The target was NADH-quinone oxidoreductase subunit NuoE, from bacteria.

Target sequence: MGKLSDTSINKIKEISRRYPTSESALLPALYVAQREKGWLAKEIMDEVADALDLPRVRVYGVATFYTMYYKKPMGKYVIQVCTNVSCMINGGEEIFGHLKKKFGIKSGETTGDGLFSILEVECLGNCGNAPVMQVNEDFYENLTIEAVDEIIDSLKKKK

Starting minibinder: SYHHMSKAEKKARLEELAEEVKEAIKNKDIEAIKELLEEMAEVAGMEDKDQLEYHQDIIEELVEEGDLEEAIQLLEMFENKLVNN

Predicted complex (target, then binder):
């Protein structure tokens, strides 16, 4: 695992200056690190702690608590599907079941080519437009199985 | 199966296991640490395997680096999470 770039370190320090406490800056700072590295290895969390001048254990506590932070290497495209009760009623479970079958993998797993990971999550903050999935930072709403396949096909065509 | 234990019994068992993990950390016994953390997760009914493995891996790395106080602090955070949920 390589170090965070100077660009990411500088962005983390800029975030630290905009927030009233180092703790309030930690959530967006960890996201900056995750965007660059793909997941939060201990070494990367240590760099975030150093940049924010926080105890390392405080950073571990936050990273372990929030599901938005990846805890192992993930595929190039991380597909998150909301399957809480509200999303389940509107077909979220059908969408996730389709992805499991299509890729032959379970929640938290990555396809053999390293391209896709899938995650079952309780809330993406957009249950009113279920079924919803997020691919990396992009949200897709009111999904059908056909729409999901079209999105996946589009992503496979990208380099 | 741990689903037959009362909430108070689960809390007491988790506290006992946490003390055993602390002793294993002091002895740098990685296998015992991982096995005990897994048992804590089972007692609490935690189903998130990635969460368990992440805690196991970070605590192992801290112990290997000699950062035993930090490992104990992270264990205590893990215990509190399990007791309160």
């Amino acid at each position: 695992m390589g170090k965070l770039s100077d660009t990411s370190i500088n962005k983390i320090k800029e975030i630290s200056r905009r927030y009233p406490t180092s703790e309030s800056a930690l959530l967006p700072a960890l996201y900056v690190a995750q965007r660059e590295k793909g997941w939060l290895a201990k070494e990367i969390m240590d760099e975030v702690a150093d940049a924010l001048d926080l105890p390392r254990v405080r950073v571990y506590g936050v990273a372990t608590f929030y599901t938005m932070y990846y805890k192992k290497p993930m595929g190039k495209y991380v597909i998150q599907v909301c399957t809480n009760v509200s999303c389940m009623i509107n077909g979220g479970e059908e969408i996730f079941g389709h992805l499991k079958k299509k890729f032959g993998i379970k929640s938290g797993e990555t396809t053999g080519d390293g391209l896709f990971s899938i995650l079952e999550v309780e809330c993406l903050g957009n249950c009113g437009n279920a079924p919803v999935m997020q691919v990396n930072e992009d949200f897709y709403e009111n999904l059908t199985i056909e729409a999901v396949d079209e999105i996946i096909d589009s992503l496979k065509k990208k380099k | 199966s741990y689903h037959h234990m009362s909430k108070a019994e689960k809390k007491a068992r988790l506290e006992e296991l946490a003390e055993e993990v602390k002793e294993a950390i002091k002895n740098k016994d990685i296998e015992a640490i991982k096995e005990l953390l897994e048992e804590m997760a089972e007692v609490a009914g935690m189903e998130d395997k990635d969460q368990l493995e992440y805690h196991q891996d970070i605590i192992e790395e801290l112990v290997e680096e000699g950062d035993l106080e930090e490992a104990i602090q992270l264990l205590e955070m893990f215990e509190n999470k399990l007791v309160n949920n």

All structures and outcomes here were computed, and none was measured in an experiment.

## Variant 1: K81M

K81M came out far ahead of the starting design in the prediction. Lys81, in the binder's helix 4, had only grazed the target's Thr64 and Phe65, and Met81 made no steady contact. Elsewhere, binder Glu70 gained a salt bridge to target Arg56. The benefit may have been indirect, since contacts at position 81 did not explain it. This variant became the baseline, the design to build on and compare against.

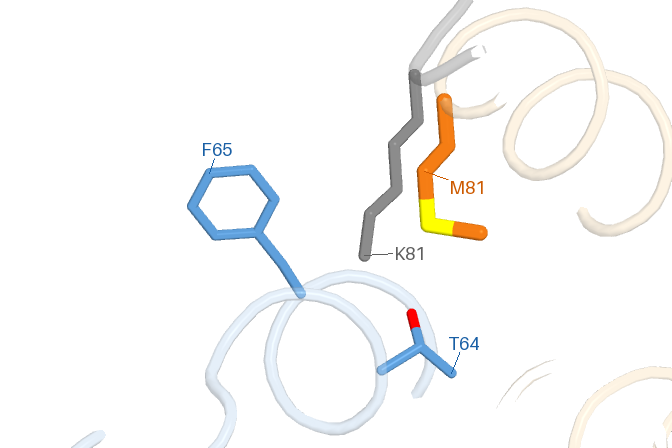
K81M beside target Thr64 and Phe65, with the old side chain gray, the new one orange and target residues blue. Dashes in these pictures mark polar contacts in a single prediction; the discussion ignores those that don't recur across predictions.

## Variant 2: M77Q

With M77Q, the modelled interaction got weaker. Met77, in helix 4, had rested against target Val57, whereas glutamine hydrogen-bonded to that residue's backbone. In this setting the bond apparently did not make up for the lost nonpolar contact. The baseline kept methionine.

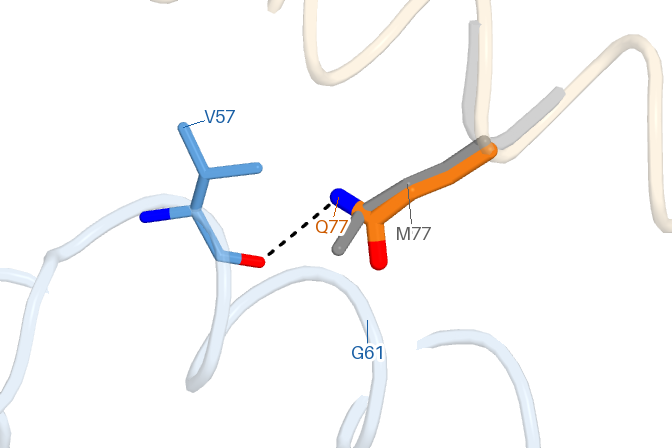
M77Q with target Val57 and Gly61.

## Variant 3: L62M

L62M was predicted to impair binding and was dropped. Leu62, in helix 3, had touched both Lys42 and Tyr60 of the target, but methionine kept only Tyr60. Leucine's particular branched shape probably suited reaching both.

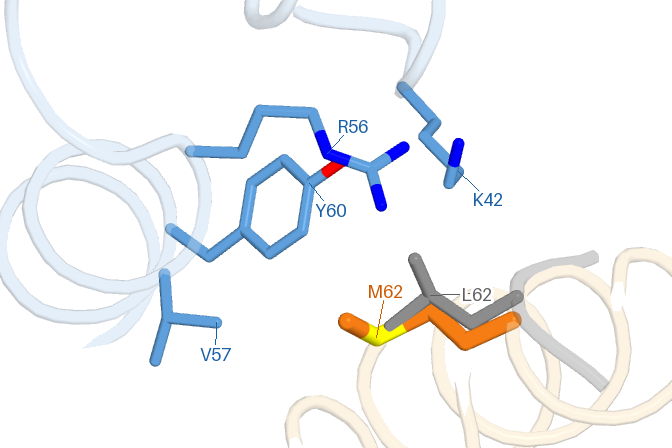
L62M among target Lys42, Arg56, Val57 and Tyr60.

## Variant 4: Y54F/E70V

Y54F/E70V fell far behind the baseline in the prediction. In helix 3, Phe54 still lay against target Met45, Thr64 and Lys71 and added Tyr60, but without a hydroxyl it lost the hydrogen bond to Leu40's backbone. Val70 could not form glutamate's salt bridge to target Arg56 and only brushed the surface. Binder Glu65 also lost a bridge to Arg56, while Asp50 and Gln51 lost packing against target Lys72 and Lys71, respectively. Either change could have been responsible, and neither was kept.

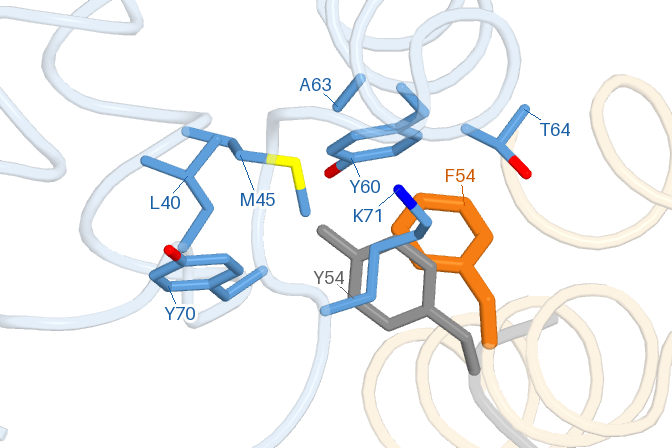
Y54F with target Leu40, Met45, Tyr60, Thr64 and Lys71.

## Variant 5: Q51N/M77Y

Q51N/M77Y was predicted to destabilize the complex greatly and was discarded. Asn51, in helix 3, preserved glutamine's hydrogen bond to the backbone of target Thr64 and its contact with Lys71. Tyr77 touched target Gly61 as well as Val57. However, binder Ile58 lost target Met45, and binder Glu65 and Glu70 lost their bridges to Arg56. The bulky ring may have shifted the binder, though the shorter Asn51 could also have done so.

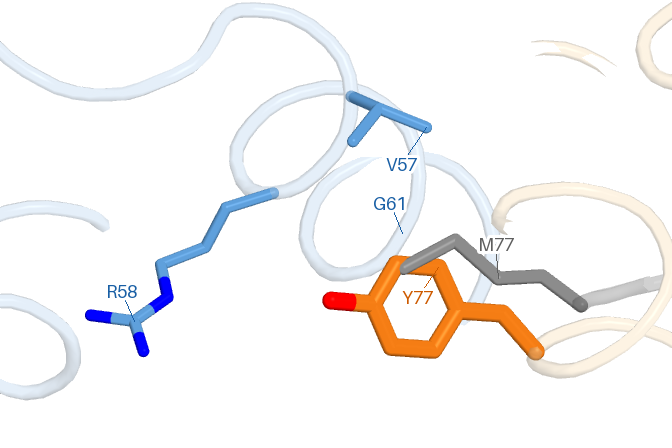
M77Y beside target Val57, Arg58 and Gly61.

## Variant 6: H55L/M77Q

H55L/M77Q was predicted to improve binding, and both changes entered the baseline. Leu55, in helix 3, sat against target Thr64 as histidine had. Gln77 again bonded to Val57's backbone and now also touched target Phe65. Binder Gln51, Tyr54 and Phe78 gained packing against target Thr64, Ala63 and Phe65, respectively, and binder Glu61 no longer lay close to the like-charged target Glu43. Since M77Q alone had fallen behind, adding H55L made the difference, perhaps because a nonpolar leucine let the helices settle more closely.

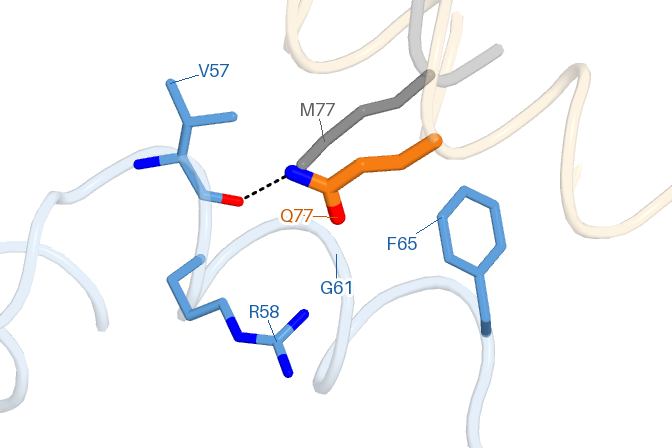
M77Q with target Val57, Arg58, Gly61 and Phe65.

## Variant 7: E61Q/Q73E

E61Q/Q73E left the modelled interaction about the same, so the baseline stood. Gln61, in helix 3, leaned on target Lys42 as glutamate had, and Glu73, in helix 4, firmed up a marginal contact with target Val57. Binder Asp67, in a loop, and Glu70 both lost salt bridges to target Arg56. Those bridges were apparently dispensable here, or their loss was offset.

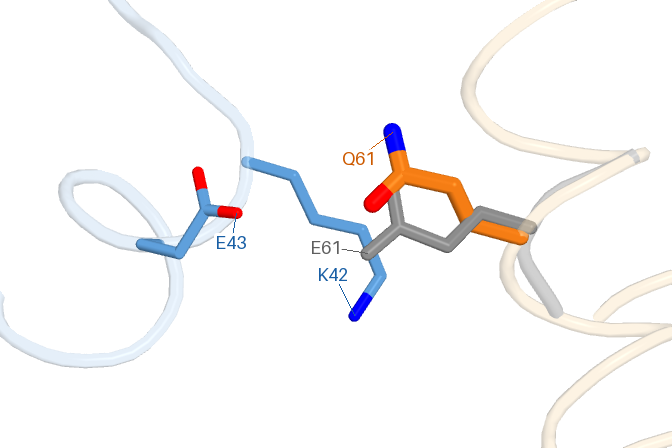
E61Q near target Lys42 and Glu43.

## Variant 8: L62F/L74N

L62F/L74N came out far behind in the prediction and was rejected. It could not be placed reliably on the target, so its contacts were unknown. Both leucines, Leu62 in helix 3 and Leu74 in helix 4, had lain against target Tyr60. Enlarging one while making the other polar plausibly spoiled that hydrophobic cluster.

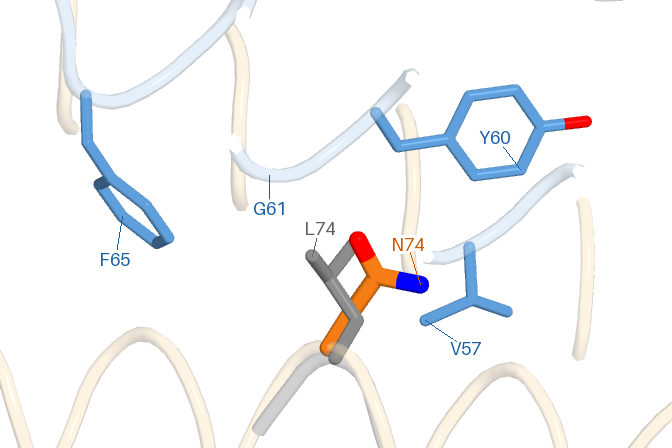
L74N, with the variant laid onto the earlier design's pose, near target Val57, Tyr60, Gly61 and Phe65.

## Variant 9: L55H/E61Y

L55H/E61Y was predicted to impair binding severely, and the baseline stayed. Leu55 had contacted target Thr64, and Glu61 target Lys42, but the variant's position was too uncertain to assign new contacts. Restoring histidine recreated the unfavorable His55 and Gln77 pairing of variant 2, though tyrosine's bulk may have contributed too.

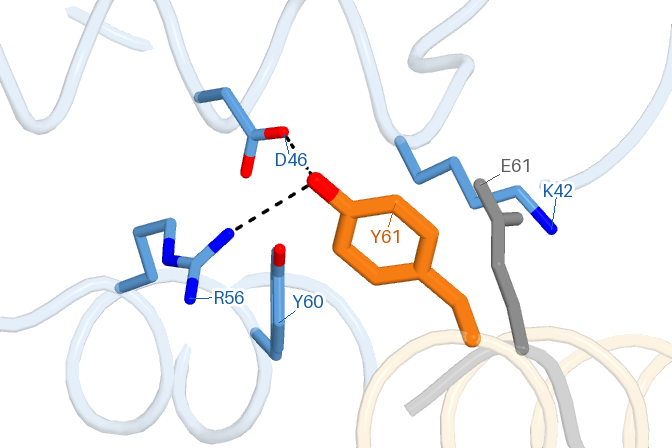
E61Y with target Lys42, Asp46, Arg56 and Tyr60.

## Variant 10: E79F

E79F made no real difference to predicted binding and was not adopted. Neither side chain at this helix 4 position held a steady contact with the target, so the ring presumably had nothing to engage.

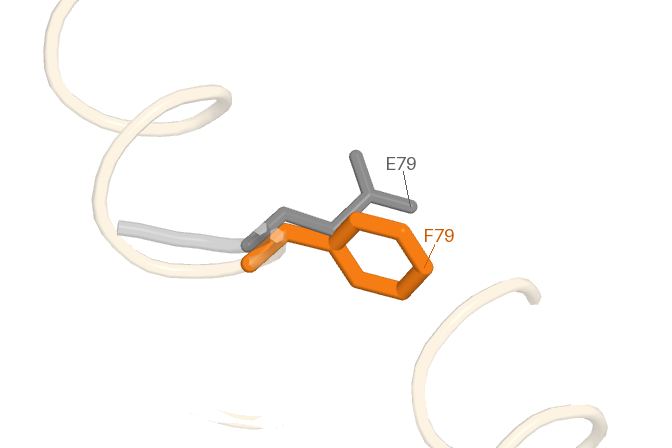
E79F, with no target residue close enough to be drawn.

## Variant 11: E65F

The modelled interaction got much weaker with E65F, which was set aside. Binder Glu65, in helix 3, had formed a salt bridge to target Lys42, and phenylalanine found no lasting partner. Binder Leu62 also lost Lys42, Asp67 and Glu70 lost their bridges to target Arg56, and Glu61 again lay near target Glu43. The negative charge likely anchored this edge of the interface.

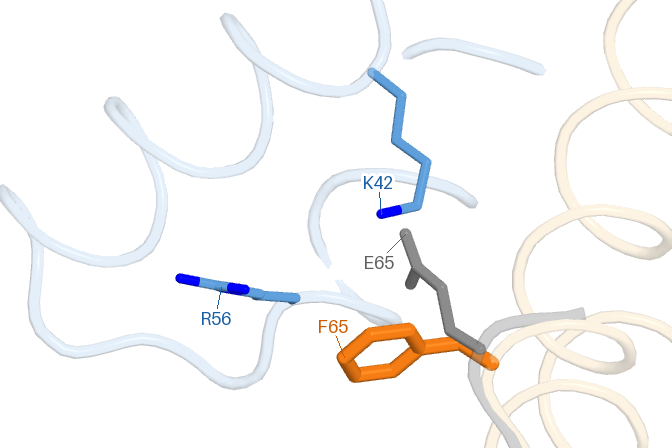
E65F beside target Lys42 and Arg56.

## Variant 12: Q51H/E61Q

Q51H/E61Q came out behind in the prediction and was not kept. His51 retained the bond to target Thr64's backbone but lost glutamine's packing against Thr64 and Lys71. Gln61 still touched target Lys42. The bridges to target Arg56 disappeared, as did binder Gln77's bond to Val57. Because E61Q had been tolerated in variant 7, histidine was the likelier cause, though it was not tested alone.

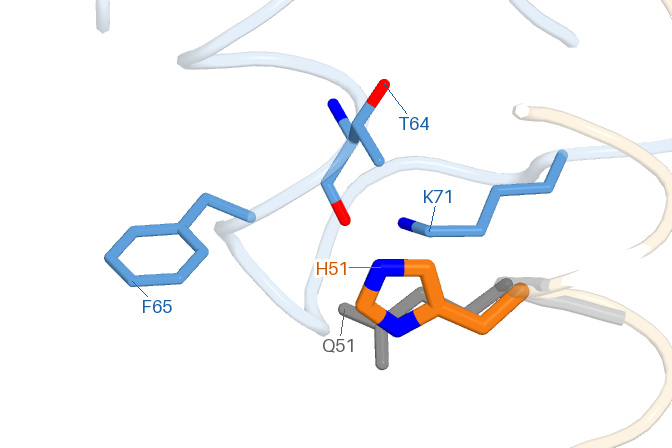
Q51H with target Thr64, Phe65 and Lys71.

## Variant 13: Y54R/L62I

Y54R/L62I was predicted to destabilize the complex substantially, leaving the baseline in place. Arg54 kept the bond to target Leu40 and contacts with Thr64 and Lys71, but traded Met45 and Ala63 for Trp39. Ile62 held target Tyr60 and lost Lys42. Binder Gln51 and Leu55 gained contacts with target Phe65, while Leu55 left Thr64 and the Arg56 bridges broke. A charged residue probably suited tyrosine's partly nonpolar site poorly, but the two effects could not be separated.

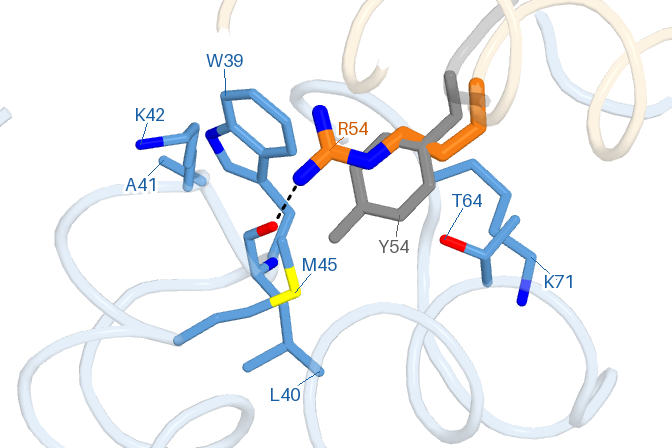
Y54R among target Trp39, Leu40, Met45, Thr64 and Lys71.

## Variant 14: L62F

L62F weakened the modelled interaction and was not carried forward. Phe62 kept target Tyr60 and reached Val57 but, like methionine and isoleucine, lost Lys42. Binder Ile58, Glu70 and Leu74 lost target Met45, Arg56 and Tyr60, respectively, suggesting crowding. The setback was smaller than in variant 8, implying that L74N had done additional harm there.

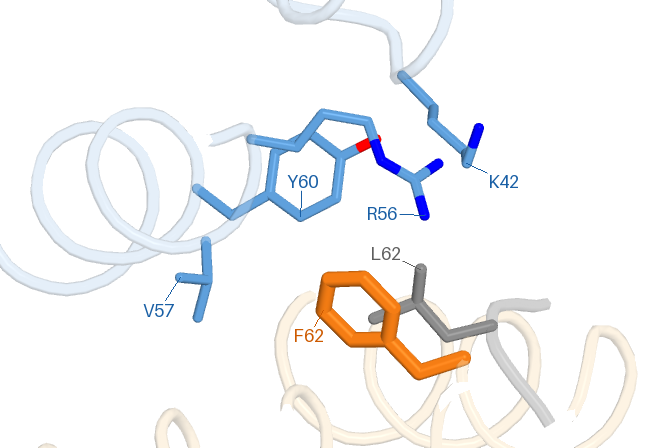
L62F among target Lys42, Arg56, Val57 and Tyr60.

## Variant 15: I58W

I58W landed far behind in the prediction and was rejected. Ile58, in helix 3, had nestled against target Met45 and Tyr60. With tryptophan no dependable binding arrangement emerged, probably because the ring was too large for the site.

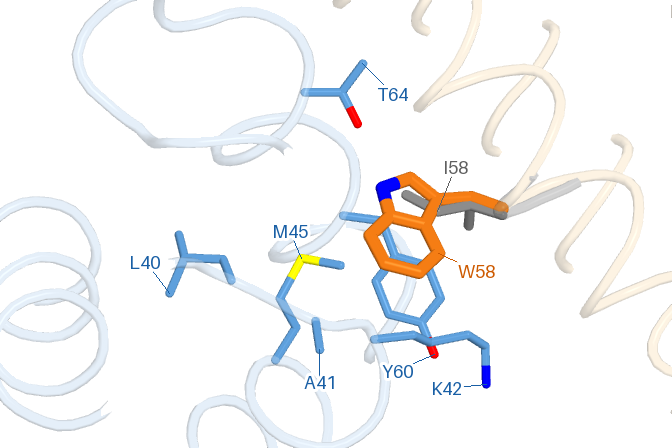
I58W, with the variant laid onto the earlier design's pose, near target Leu40, Met45, Tyr60 and Thr64.

## What the target favored

The best design was variant 6, carrying H55L/M77Q/K81M. It came out far ahead of the start in the prediction, with a confidently modelled interface.

Final sequence: SYHHMSKAEKKARLEELAEEVKEAIKNKDIEAIKELLEEMAEVAGMEDKDQLEYLQDIIEELVEEGDLEEAIQLLEQFENMLVNN

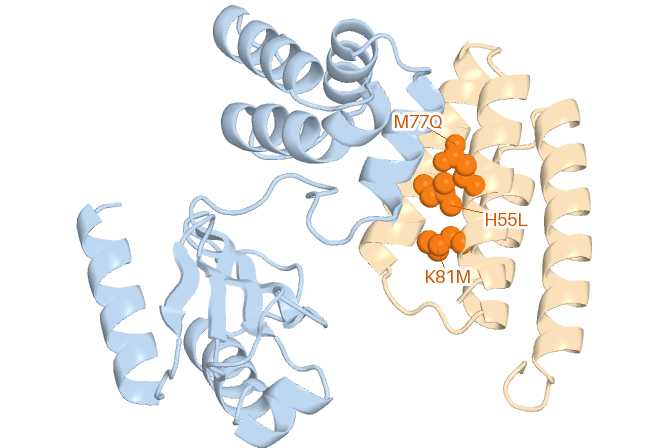
The final complex, with the target pale blue, the binder pale orange and side chains that differ from the start as orange spheres.

The predictions favored medium-sized aliphatic side chains at binder Ile58, Leu62 and Leu74 around target Tyr60, and at Leu55 against Thr64. Binder Tyr54 supplied both a ring for packing and a hydrogen bond to target Leu40, while Gln51 bonded to Thr64's backbone. Binder Gln77, Phe78 and Met81 covered target Phe65 in the final model, although Gln77 was favored only alongside Leu55.

Acidic binder residues met the target's positive charges: Glu65 with Lys42, Asp50 with Lys72, and Asp67 and Glu70 with Arg56. Glu65 had the clearest support, whereas the Arg56 bridges could be lost without a net predicted cost. The predictions argued against large rings at binder positions 58 and 62, reshaping Leu62, a polar residue at 74 and removing the charge at 65. Variants that replaced Tyr54 or Gln51 also fared worse, though always with a second change present.